# Mutating a nanobody against a Nif11 domain-containing protein

The target, a Nif11 domain-containing protein from Synechococcales: MDNHSQGNEDNLLIDRIHALSMALRSSPNLASMVRSSTNPQQIVDIAQSLNIEISIQLLRKFSSQLSAPYWPWENQNSEMRRKFFED

The starting nanobody: QVQLQESGGGLVQPGGSLRLSCIASGRTSSIKVMGWFRQVPGKERTFVSGISWSHGNTYYVNSVKGRFTISRDRAKNTVYLQMNSLKPEDTAVYYCAAILSIGEPPYWGQGTQVTVSS

Backbone model:
Amino acid sequence: MDNHSQGNEDNLLIDRIHALSMALRSSPNLASMVRSSTNPQQIVDIAQSLNIEISIQLLRKFSSQLSAPYWPWENQNSEMRRKFFED
Amino acid sequence: QVQLQESGGGLVQPGGSLRLSCIASGRTSSIKVMGWFRQVPGKERTFVSGISWSHGNTYYVNSVKGRFTISRDRAKNTVYLQMNSLKPEDTAVYYCAAILSIGEPPYWGQGTQVTVSS
């Protein structure tokens, strides 16, 4: 049972993902680094290098909306995405 | 589609200030985040600052934090970048950007030159 309040917190946090997406689309080198990532901490570190603070939990939460070709889970394959975020 | 037009660039001495503006037109009701990037010739365009359209949360790269302030006027569909305490390393072409959806590329303006030198 999920308390889905549509809270400002979710909308505020997704803005960080939007900012990261803006940066990646303007930088082929950063996009290649994201594409080559094998775990979520590597993507968090790339965002941190741009001073965009995200967490693994935030990245996972919005990952199903991240469909650009440079994301390692490509095209919303839910099993690949789930495995990418497993310990 | 959205069109973006920057203005406010120029030549300024170190320690000076400039205020950049970016006016959005077109499907502006769909804008989620607007921001500023800068590019030095021969280098990649880099993120400077961003602002969420609906909530007004701001984001800054560390090198400009405390010196640059991003703001928005939703009634005028305009984002501003107030640049204070300018340094020669701030010299670049500054681009306005807007994102309407994670799945789409950003819209870009034409760029405005900022030059900081004595």
């Amino acid at each position: 049972m999920d308390n889905h309040s549509q809270g400002n917190e979710d909308n505020l946090l997704i803005d960080r993902i939007h900012a990261l997406s803006m940066a990646l689309r303007s930088s082929p080198n950063l996009a290649s680094m994201v594409r080559s990532s094998t775990n979520p901490q590597q993507i968090v570190d790339i965002a941190q290098s741009l001073n965009i603070e995200i967490s693994i939990q935030l990245l996972r939460k919005f990952s199903s909306q991240l469909s650009a070709p440079y994301w390692p889970w490509e095209n919303q394959n839910s099993e690949m995405r789930r495995k990418f975020f497993e310990d | 589609q959205v069109q973006l037009q920057e203005s406010g660039g120029g030549l300024v001495q170190p320690g000076g200030s400039l205020r950049l503006s970016c006016i959005a037109s077109g499907r502006t009701s769909s804008i989620k985040v607007m921001g500023w990037f800068r590019q030095v010739p021969g280098k990649e365009r880099t993120f400077v600052s961003g602002i969420s359209w609906s909530h007004g949360n701001t984001y800054y790269v560390n090198s400009v934090k405390g010196r640059f302030t991003i703001s928005r006027d939703r009634a005028k569909n305009t984002v501003y970048l107030q640049m204070n305490s300018l340094k020669p390393e701030d010299t670049a072409v500054y681009y306005c950007a807007a994102i309407l959806s994670i799945g789409e590329p950003p819209y870009w303006g034409q760029g405005t030159q900022v030059t900081v030198s004595s």

The site centered on a helical stretch of the target, Asn11 to Ser26, and included residues around Asn29, Asn51 and Leu66. The nanobody met it with all three CDR loops and part of its framework. Residues are numbered sequentially along each chain, not by an antibody scheme.

All structures and binding outcomes here were computed, not measured in the lab. Each design mutated the incumbent, the best sequence up to that point, and was compared with it.

## Design 1: Ile102Pro

Ile102, in CDR3, packed against the target's Ile14, His18 and Leu66, and its backbone hydrogen-bonded to target Arg25. With proline there, the interface was predicted to be weaker.

No reliable pose emerged. Proline's compact ring probably could not fill the space that isoleucine had.

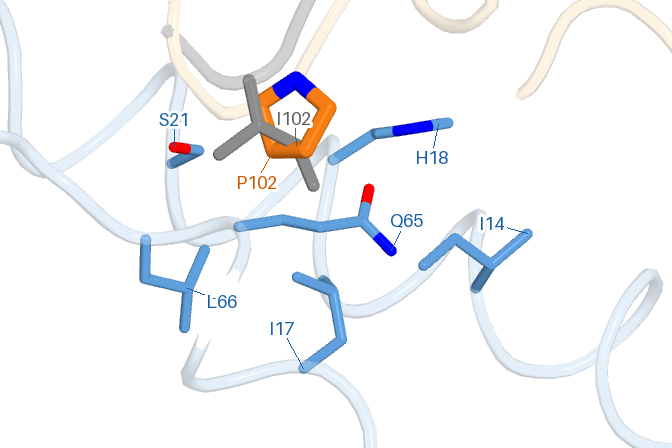
Ile102Pro near target Ile14, His18 and Leu66, with the old side chain gray, the new one orange and the target's residues blue. Throughout, dashed lines are the polar contacts of just the one model drawn; the discussion ignores those that don't recur across predictions.

## Design 2: Gly35Ala

Gly35, in CDR1, only grazed the target's Met22. The computed effect of alanine was a reduction in binding.

The complex could not be placed with confidence. Even a methyl group may be too much beside that methionine.

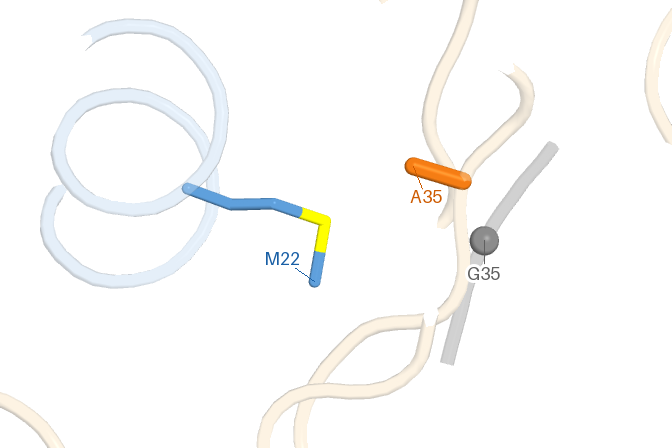
Gly35Ala beside target Met22.

## Design 3: Pro105Gly

Pro105, in CDR3, brushed the target's Arg25. Predicted affinity after the switch to glycine was essentially unchanged, and the incumbent stayed.

Glycine made equally little contact, suggesting that the ring was dispensable. Elsewhere, His55 left target Asn11 and Glu104 lost its backbone bond to Arg25, at no evident cost.

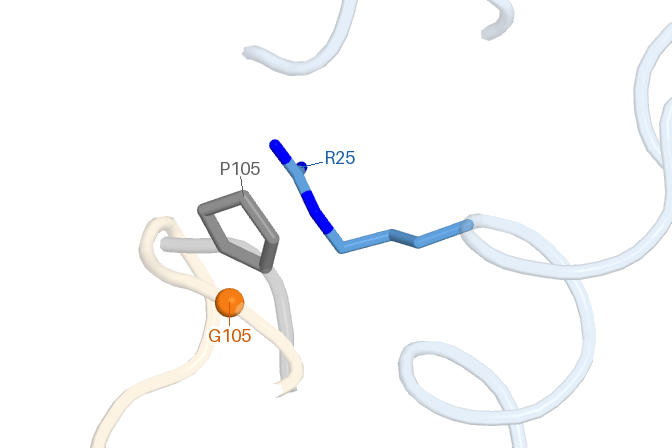
Pro105Gly beside target Arg25.

## Design 4: Ser52Leu, Tyr59His, Glu104Leu and Pro105Tyr

In CDR2, Ser52 hydrogen-bonded to the target's Asp15 and Tyr59 lay against its Arg16. In CDR3, Glu104's backbone bonded to target Arg25, which Pro105 skimmed. Together, the mutations loosened the modelled hold.

There was no dependable pose to inspect. Putting greasy leucine beside a charged aspartate is one plausible cause, but no mutation could be singled out.

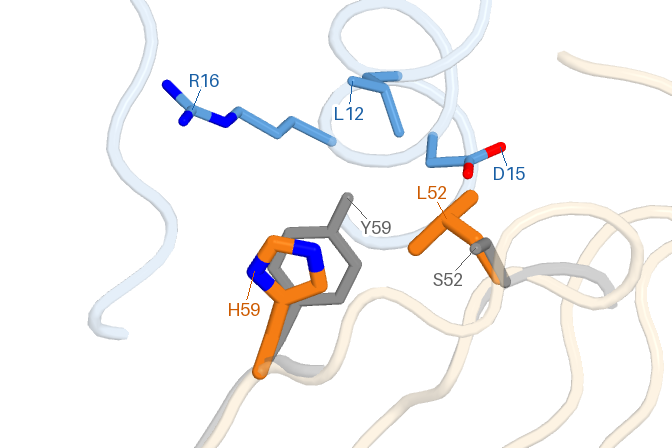
Tyr59His and Ser52Leu, laid onto the earlier design's pose, near target Leu12, Asp15 and Arg16.

## Design 5: Pro106Asn

Pro106, in CDR3, rested on the target's Met22 and Arg25. Asparagine made the nanobody far stickier in the prediction, and this became the incumbent.

Asn106 kept both contacts and added a hydrogen bond to Met22's backbone. Its amide can donate such a bond, as proline cannot, which likely explains much of the gain. Val33 also reached target Ala19, while Ser52 lost its bond to Asp15.

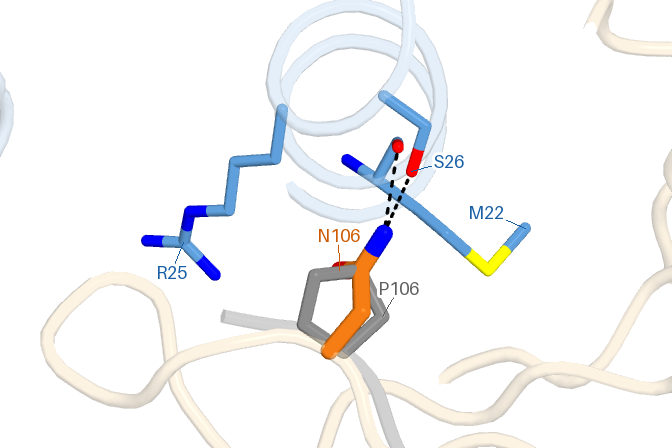
Pro106Asn with target Met22, Arg25 and Ser26.

## Design 6: Ile99Gln and Asn106Asp

Ile99, in CDR3, packed on the target's His18 and Met22, while Asn106 bonded to Met22's backbone. The double mutant's predicted interface was weaker.

Gln99 kept its packing and hydrogen-bonded to His18. Asp106 formed a salt bridge with target Arg25 but gave up Met22. Losing the amide donor may have outweighed the new charge pair, though glutamine could share the blame.

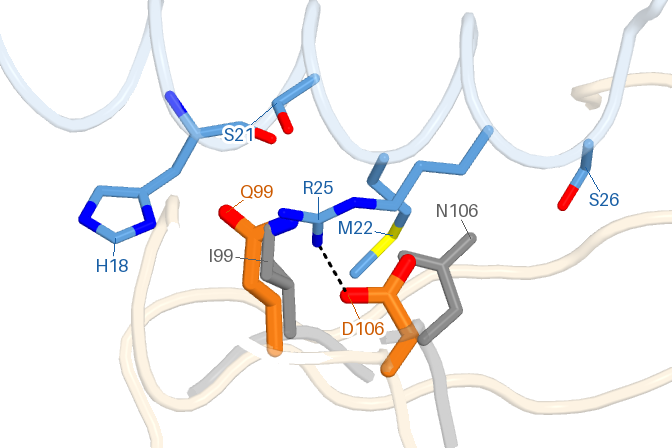
Ile99Gln and Asn106Asp with target His18, Met22 and Arg25.

## Design 7: Gly103Tyr

Gly103, in CDR3, had only marginal contact with the target's Arg25. Tyrosine's computed effect on binding was neutral, so it was not kept.

Tyr103 packed against and hydrogen-bonded to target Gln65, and framework Phe47 reached target Leu50. However, Ile102 came away from the target's Ile14, Ile17 and Leu66, so gains and losses may have cancelled.

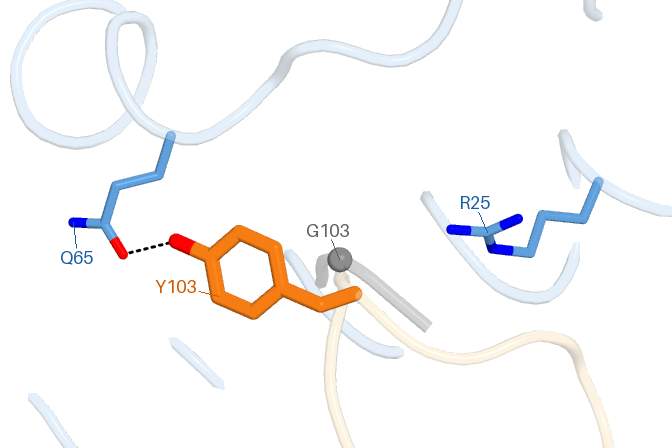
Gly103Tyr with target Arg25 and Gln65.

## Design 8: Lys32Tyr

Lys32, in CDR1, lay against the target's His18. With tyrosine, predicted affinity fell sharply.

No trustworthy pose remained. Lysine's flexible chain, or its positive charge near target Asp15, may have mattered more than its modest contact suggested.

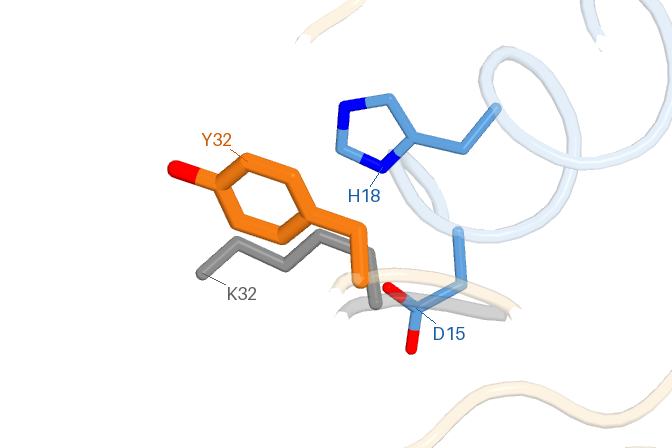
Lys32Tyr near target Asp15 and His18.

## Design 9: Ile99Phe

Ile99 still sat on the target's His18 and Met22. Phenylalanine left the modelled hold neither tighter nor looser, and the incumbent stood.

The ring extended the packing to target Ser21 and Arg25, and Ser101's backbone bonded to Arg25. But Ile102 slipped off target Ile14 and Ile17, so bulk again seemed to trade one contact for another.

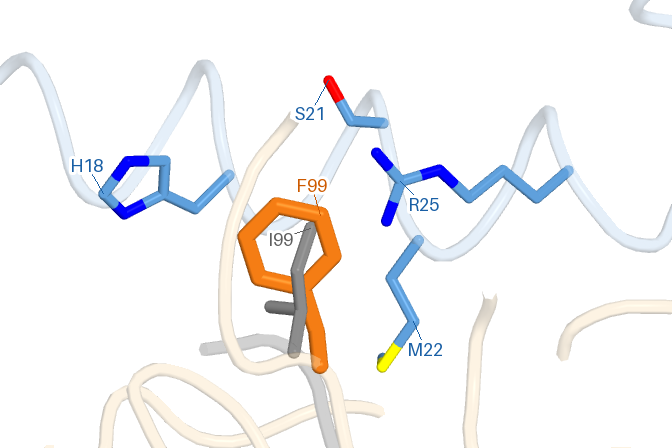
Ile99Phe with target His18, Ser21, Met22 and Arg25.

## Design 10: Met34Ala

The nanobody's Met34, in CDR1, hardly met the target's Met22. Alanine was predicted to make the binder stickier, and it joined the incumbent.

Ala34 was just as peripheral, so its own contacts do not explain the gain. Glu44 and Ser52 gained hydrogen bonds to target Ser27 and Asp15, respectively, and Ile99 reached target Ser21, although Ile102 lost Ile14. The smaller residue may have let the nanobody settle differently.

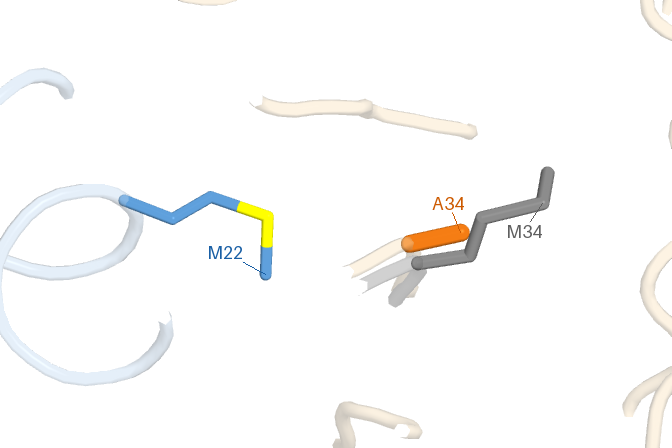
Met34Ala near target Met22.

## Design 11: Ile102Pro and Pro105Arg

Ile102 now packed on the target's Gln65 and Leu66, with its backbone bonded to Arg25, which Pro105 grazed. Under both mutations, the computed interface became much weaker.

Pro102 touched His18 and Leu66 but lacked the Arg25 bond, and Arg105 made little contact. New hydrogen bonds, from Gly103's backbone to Arg25 and from Asn106 to target Ser26, did not compensate. Given Design 1, proline at 102 was the likelier cause.

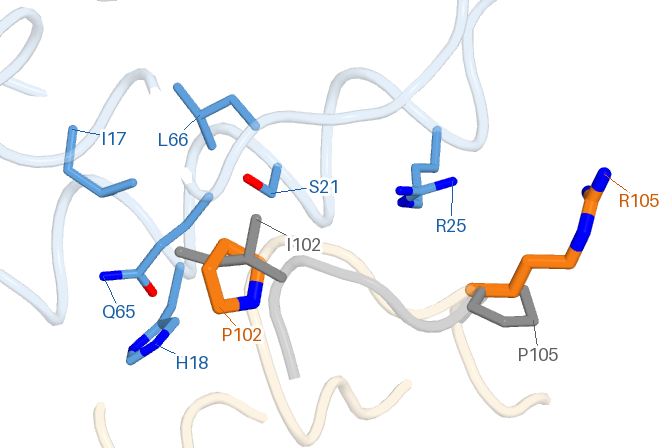
Ile102Pro and Pro105Arg with target His18, Arg25 and Leu66.

## Design 12: Lys32Asn and Pro105Tyr

Lys32 leaned on the target's His18, and Pro105 sat at the edge of its Arg25. The predicted effect was a large reduction in binding.

The pose was uncertain. A second setback on replacing Lys32 suggested a need for its length or charge, but Tyr105 had also appeared in Design 4 and could not be cleared.

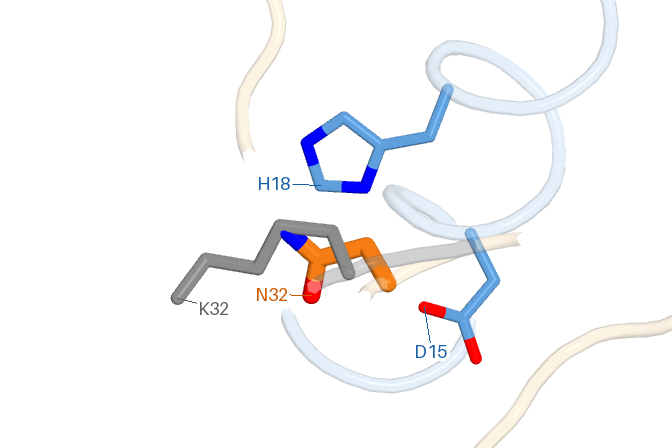
Lys32Asn near target Asp15 and His18.

## Design 13: Gly103Asn and Pro105Arg

Both Gly103 and Pro105 only brushed the target's Arg25. Predicted affinity improved, and the pair was carried forward.

Asn103 hydrogen-bonded to target Ser67 and to the backbones of Gln65 and Ser67, while its own backbone took over Ile102's bond to Arg25. A small amide plausibly suits this polar edge. Arg105 stayed peripheral, so the contacts pointed to asparagine, although it was never tested alone.

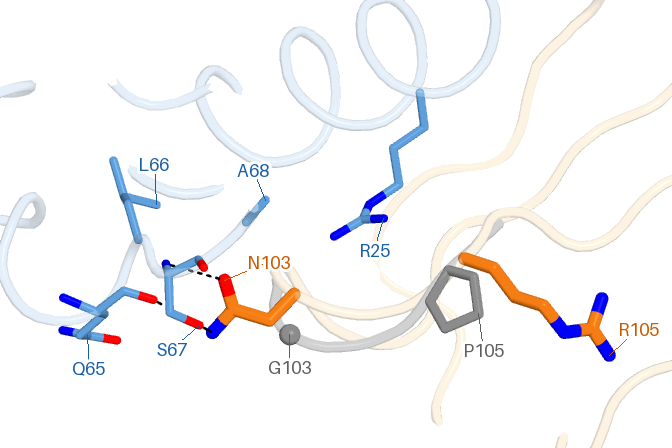
Gly103Asn and Pro105Arg with target Arg25, Gln65 and Ser67.

## Design 14: Val33His, His55Asn, Tyr59Phe and Ile99Ser

Val33, in CDR1, packed on the target's His18, Ala19 and Met22. His55, in CDR2, touched target Leu12 and bonded to Asp15. Tyr59 covered target Arg16, Ala19 and Ile52, and Ile99 met His18, Ser21 and Met22. The modelled hold tightened, making this the incumbent.

His33 hydrogen-bonded to Asp15, and Ser99 to His18 and Arg25, while both still packed on His18 and Met22. Asn55 preserved histidine's contacts, and Phe59 lay across Asp15, Arg16 and Ala19. The backbones of the nanobody's Arg45 and Ser101 bonded to target Ser26 and Arg25, respectively, though Asn103 lost its Arg25 bond. Supplying partners for the helix's polar groups probably helped, but no single mutation could be credited.

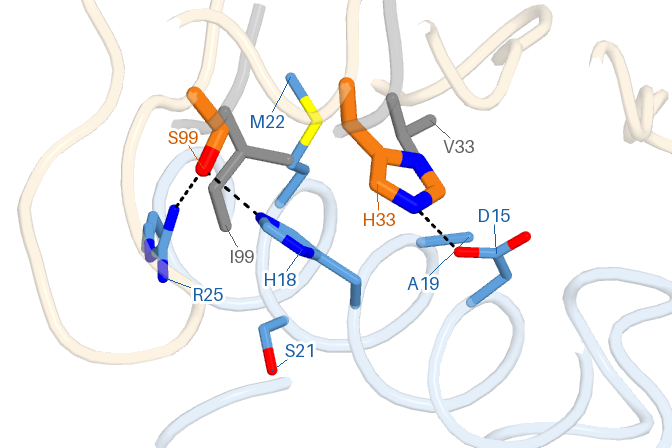
Val33His and Ile99Ser with target Asp15, His18, Met22 and Arg25.

## Design 15: Ile102Asn

Ile102 nestled among the target's Ile14, Ile17, His18 and Leu66, its backbone again bonded to Arg25. Asparagine left the nanobody far less sticky in the prediction.

No convincing pose was found. An amide is a poor match for this largely hydrophobic patch. Taken with the proline results, that suggested a need for both nonpolar character and reach.

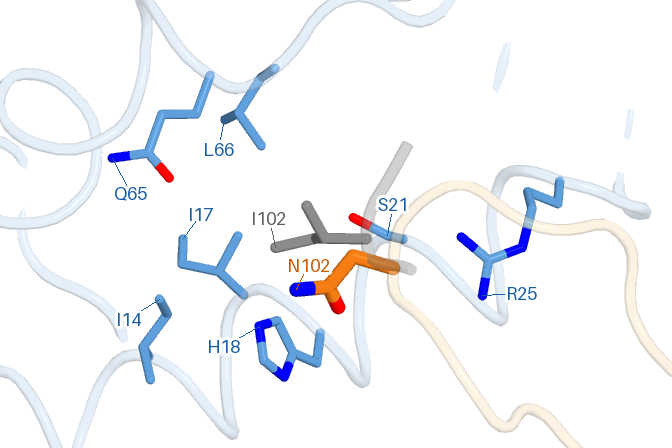
Ile102Asn near target Ile14, Ile17, His18 and Leu66.

## Design 16: Phe59Gly

Phe59 spanned the target's Asp15, Arg16 and Ala19. With glycine, the predicted interface was much weaker.

Gly59 made no consistent contact, and the framework lost its links to target Ser26, Leu50 and the Asn29 backbone. The ring probably both covered the helix and steadied the nanobody's orientation.

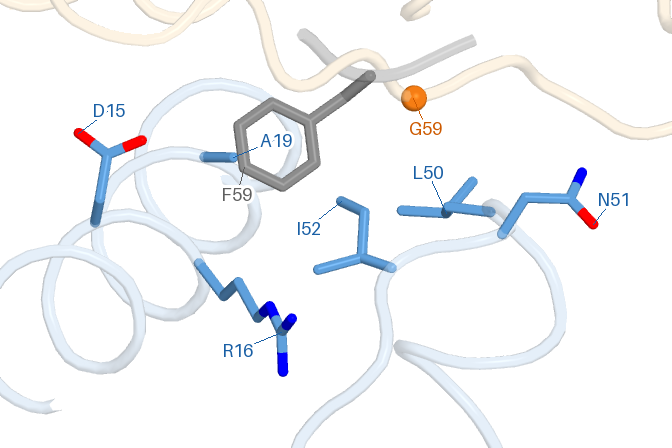
Phe59Gly near target Asp15, Arg16 and Ala19.

## The final design

Design 14 was the best overall, with a confidently modelled interface and far better predicted binding than the start. It carried Val33His, Met34Ala, His55Asn, Tyr59Phe, Ile99Ser, Gly103Asn, Pro105Arg and Pro106Asn.

Its sequence: QVQLQESGGGLVQPGGSLRLSCIASGRTSSIKHAGWFRQVPGKERTFVSGISWSNGNTFYVNSVKGRFTISRDRAKNTVYLQMNSLKPEDTAVYYCAASLSINERNYWGQGTQVTVSS

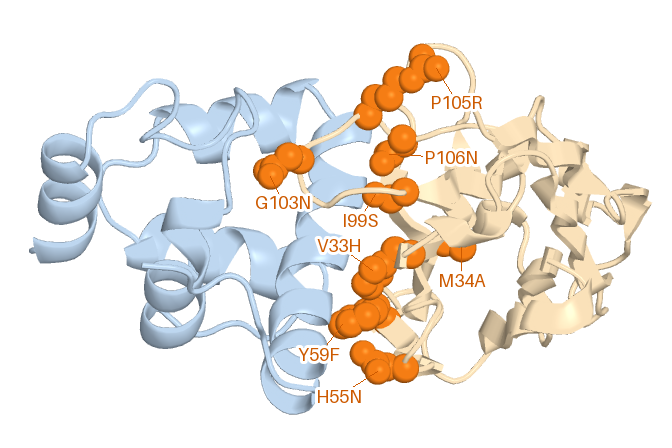
The final complex, with the target pale blue, the nanobody pale orange and side chains that differ from the start as orange spheres.

## What this target wants

The predictions favor a few packing anchors surrounded by hydrogen bonds. The nanobody's anchors were isoleucine at 102 in the target's Ile14, Ile17 and Leu66 patch, an aromatic ring at 59 over Arg16 and Ala19, and lysine at 32 against His18. Framework Phe37, Glu44 and Trp108 covered the target from Met22 to Asn29 but were never varied.

Among polar residues, asparagine at 106, bonding to the target's Met22 backbone, had the clearest support. Asparagine at 103 facing target Ser67, histidine at 33 facing Asp15, and serine at 99 facing His18 and Arg25 were favored only in combinations. Ser52 and Asn55 also supplied hydrogen bonds to target Asp15.

The predictions also favor alanine at 34 and glycine at 35, and tolerate glycine or arginine at 105. They argue against proline or asparagine at 102, replacing Lys32, and removing the ring at 59. Bigger rings at 99 or 103 brought no predicted gain, and their new contacts came with lost packing at Ile102.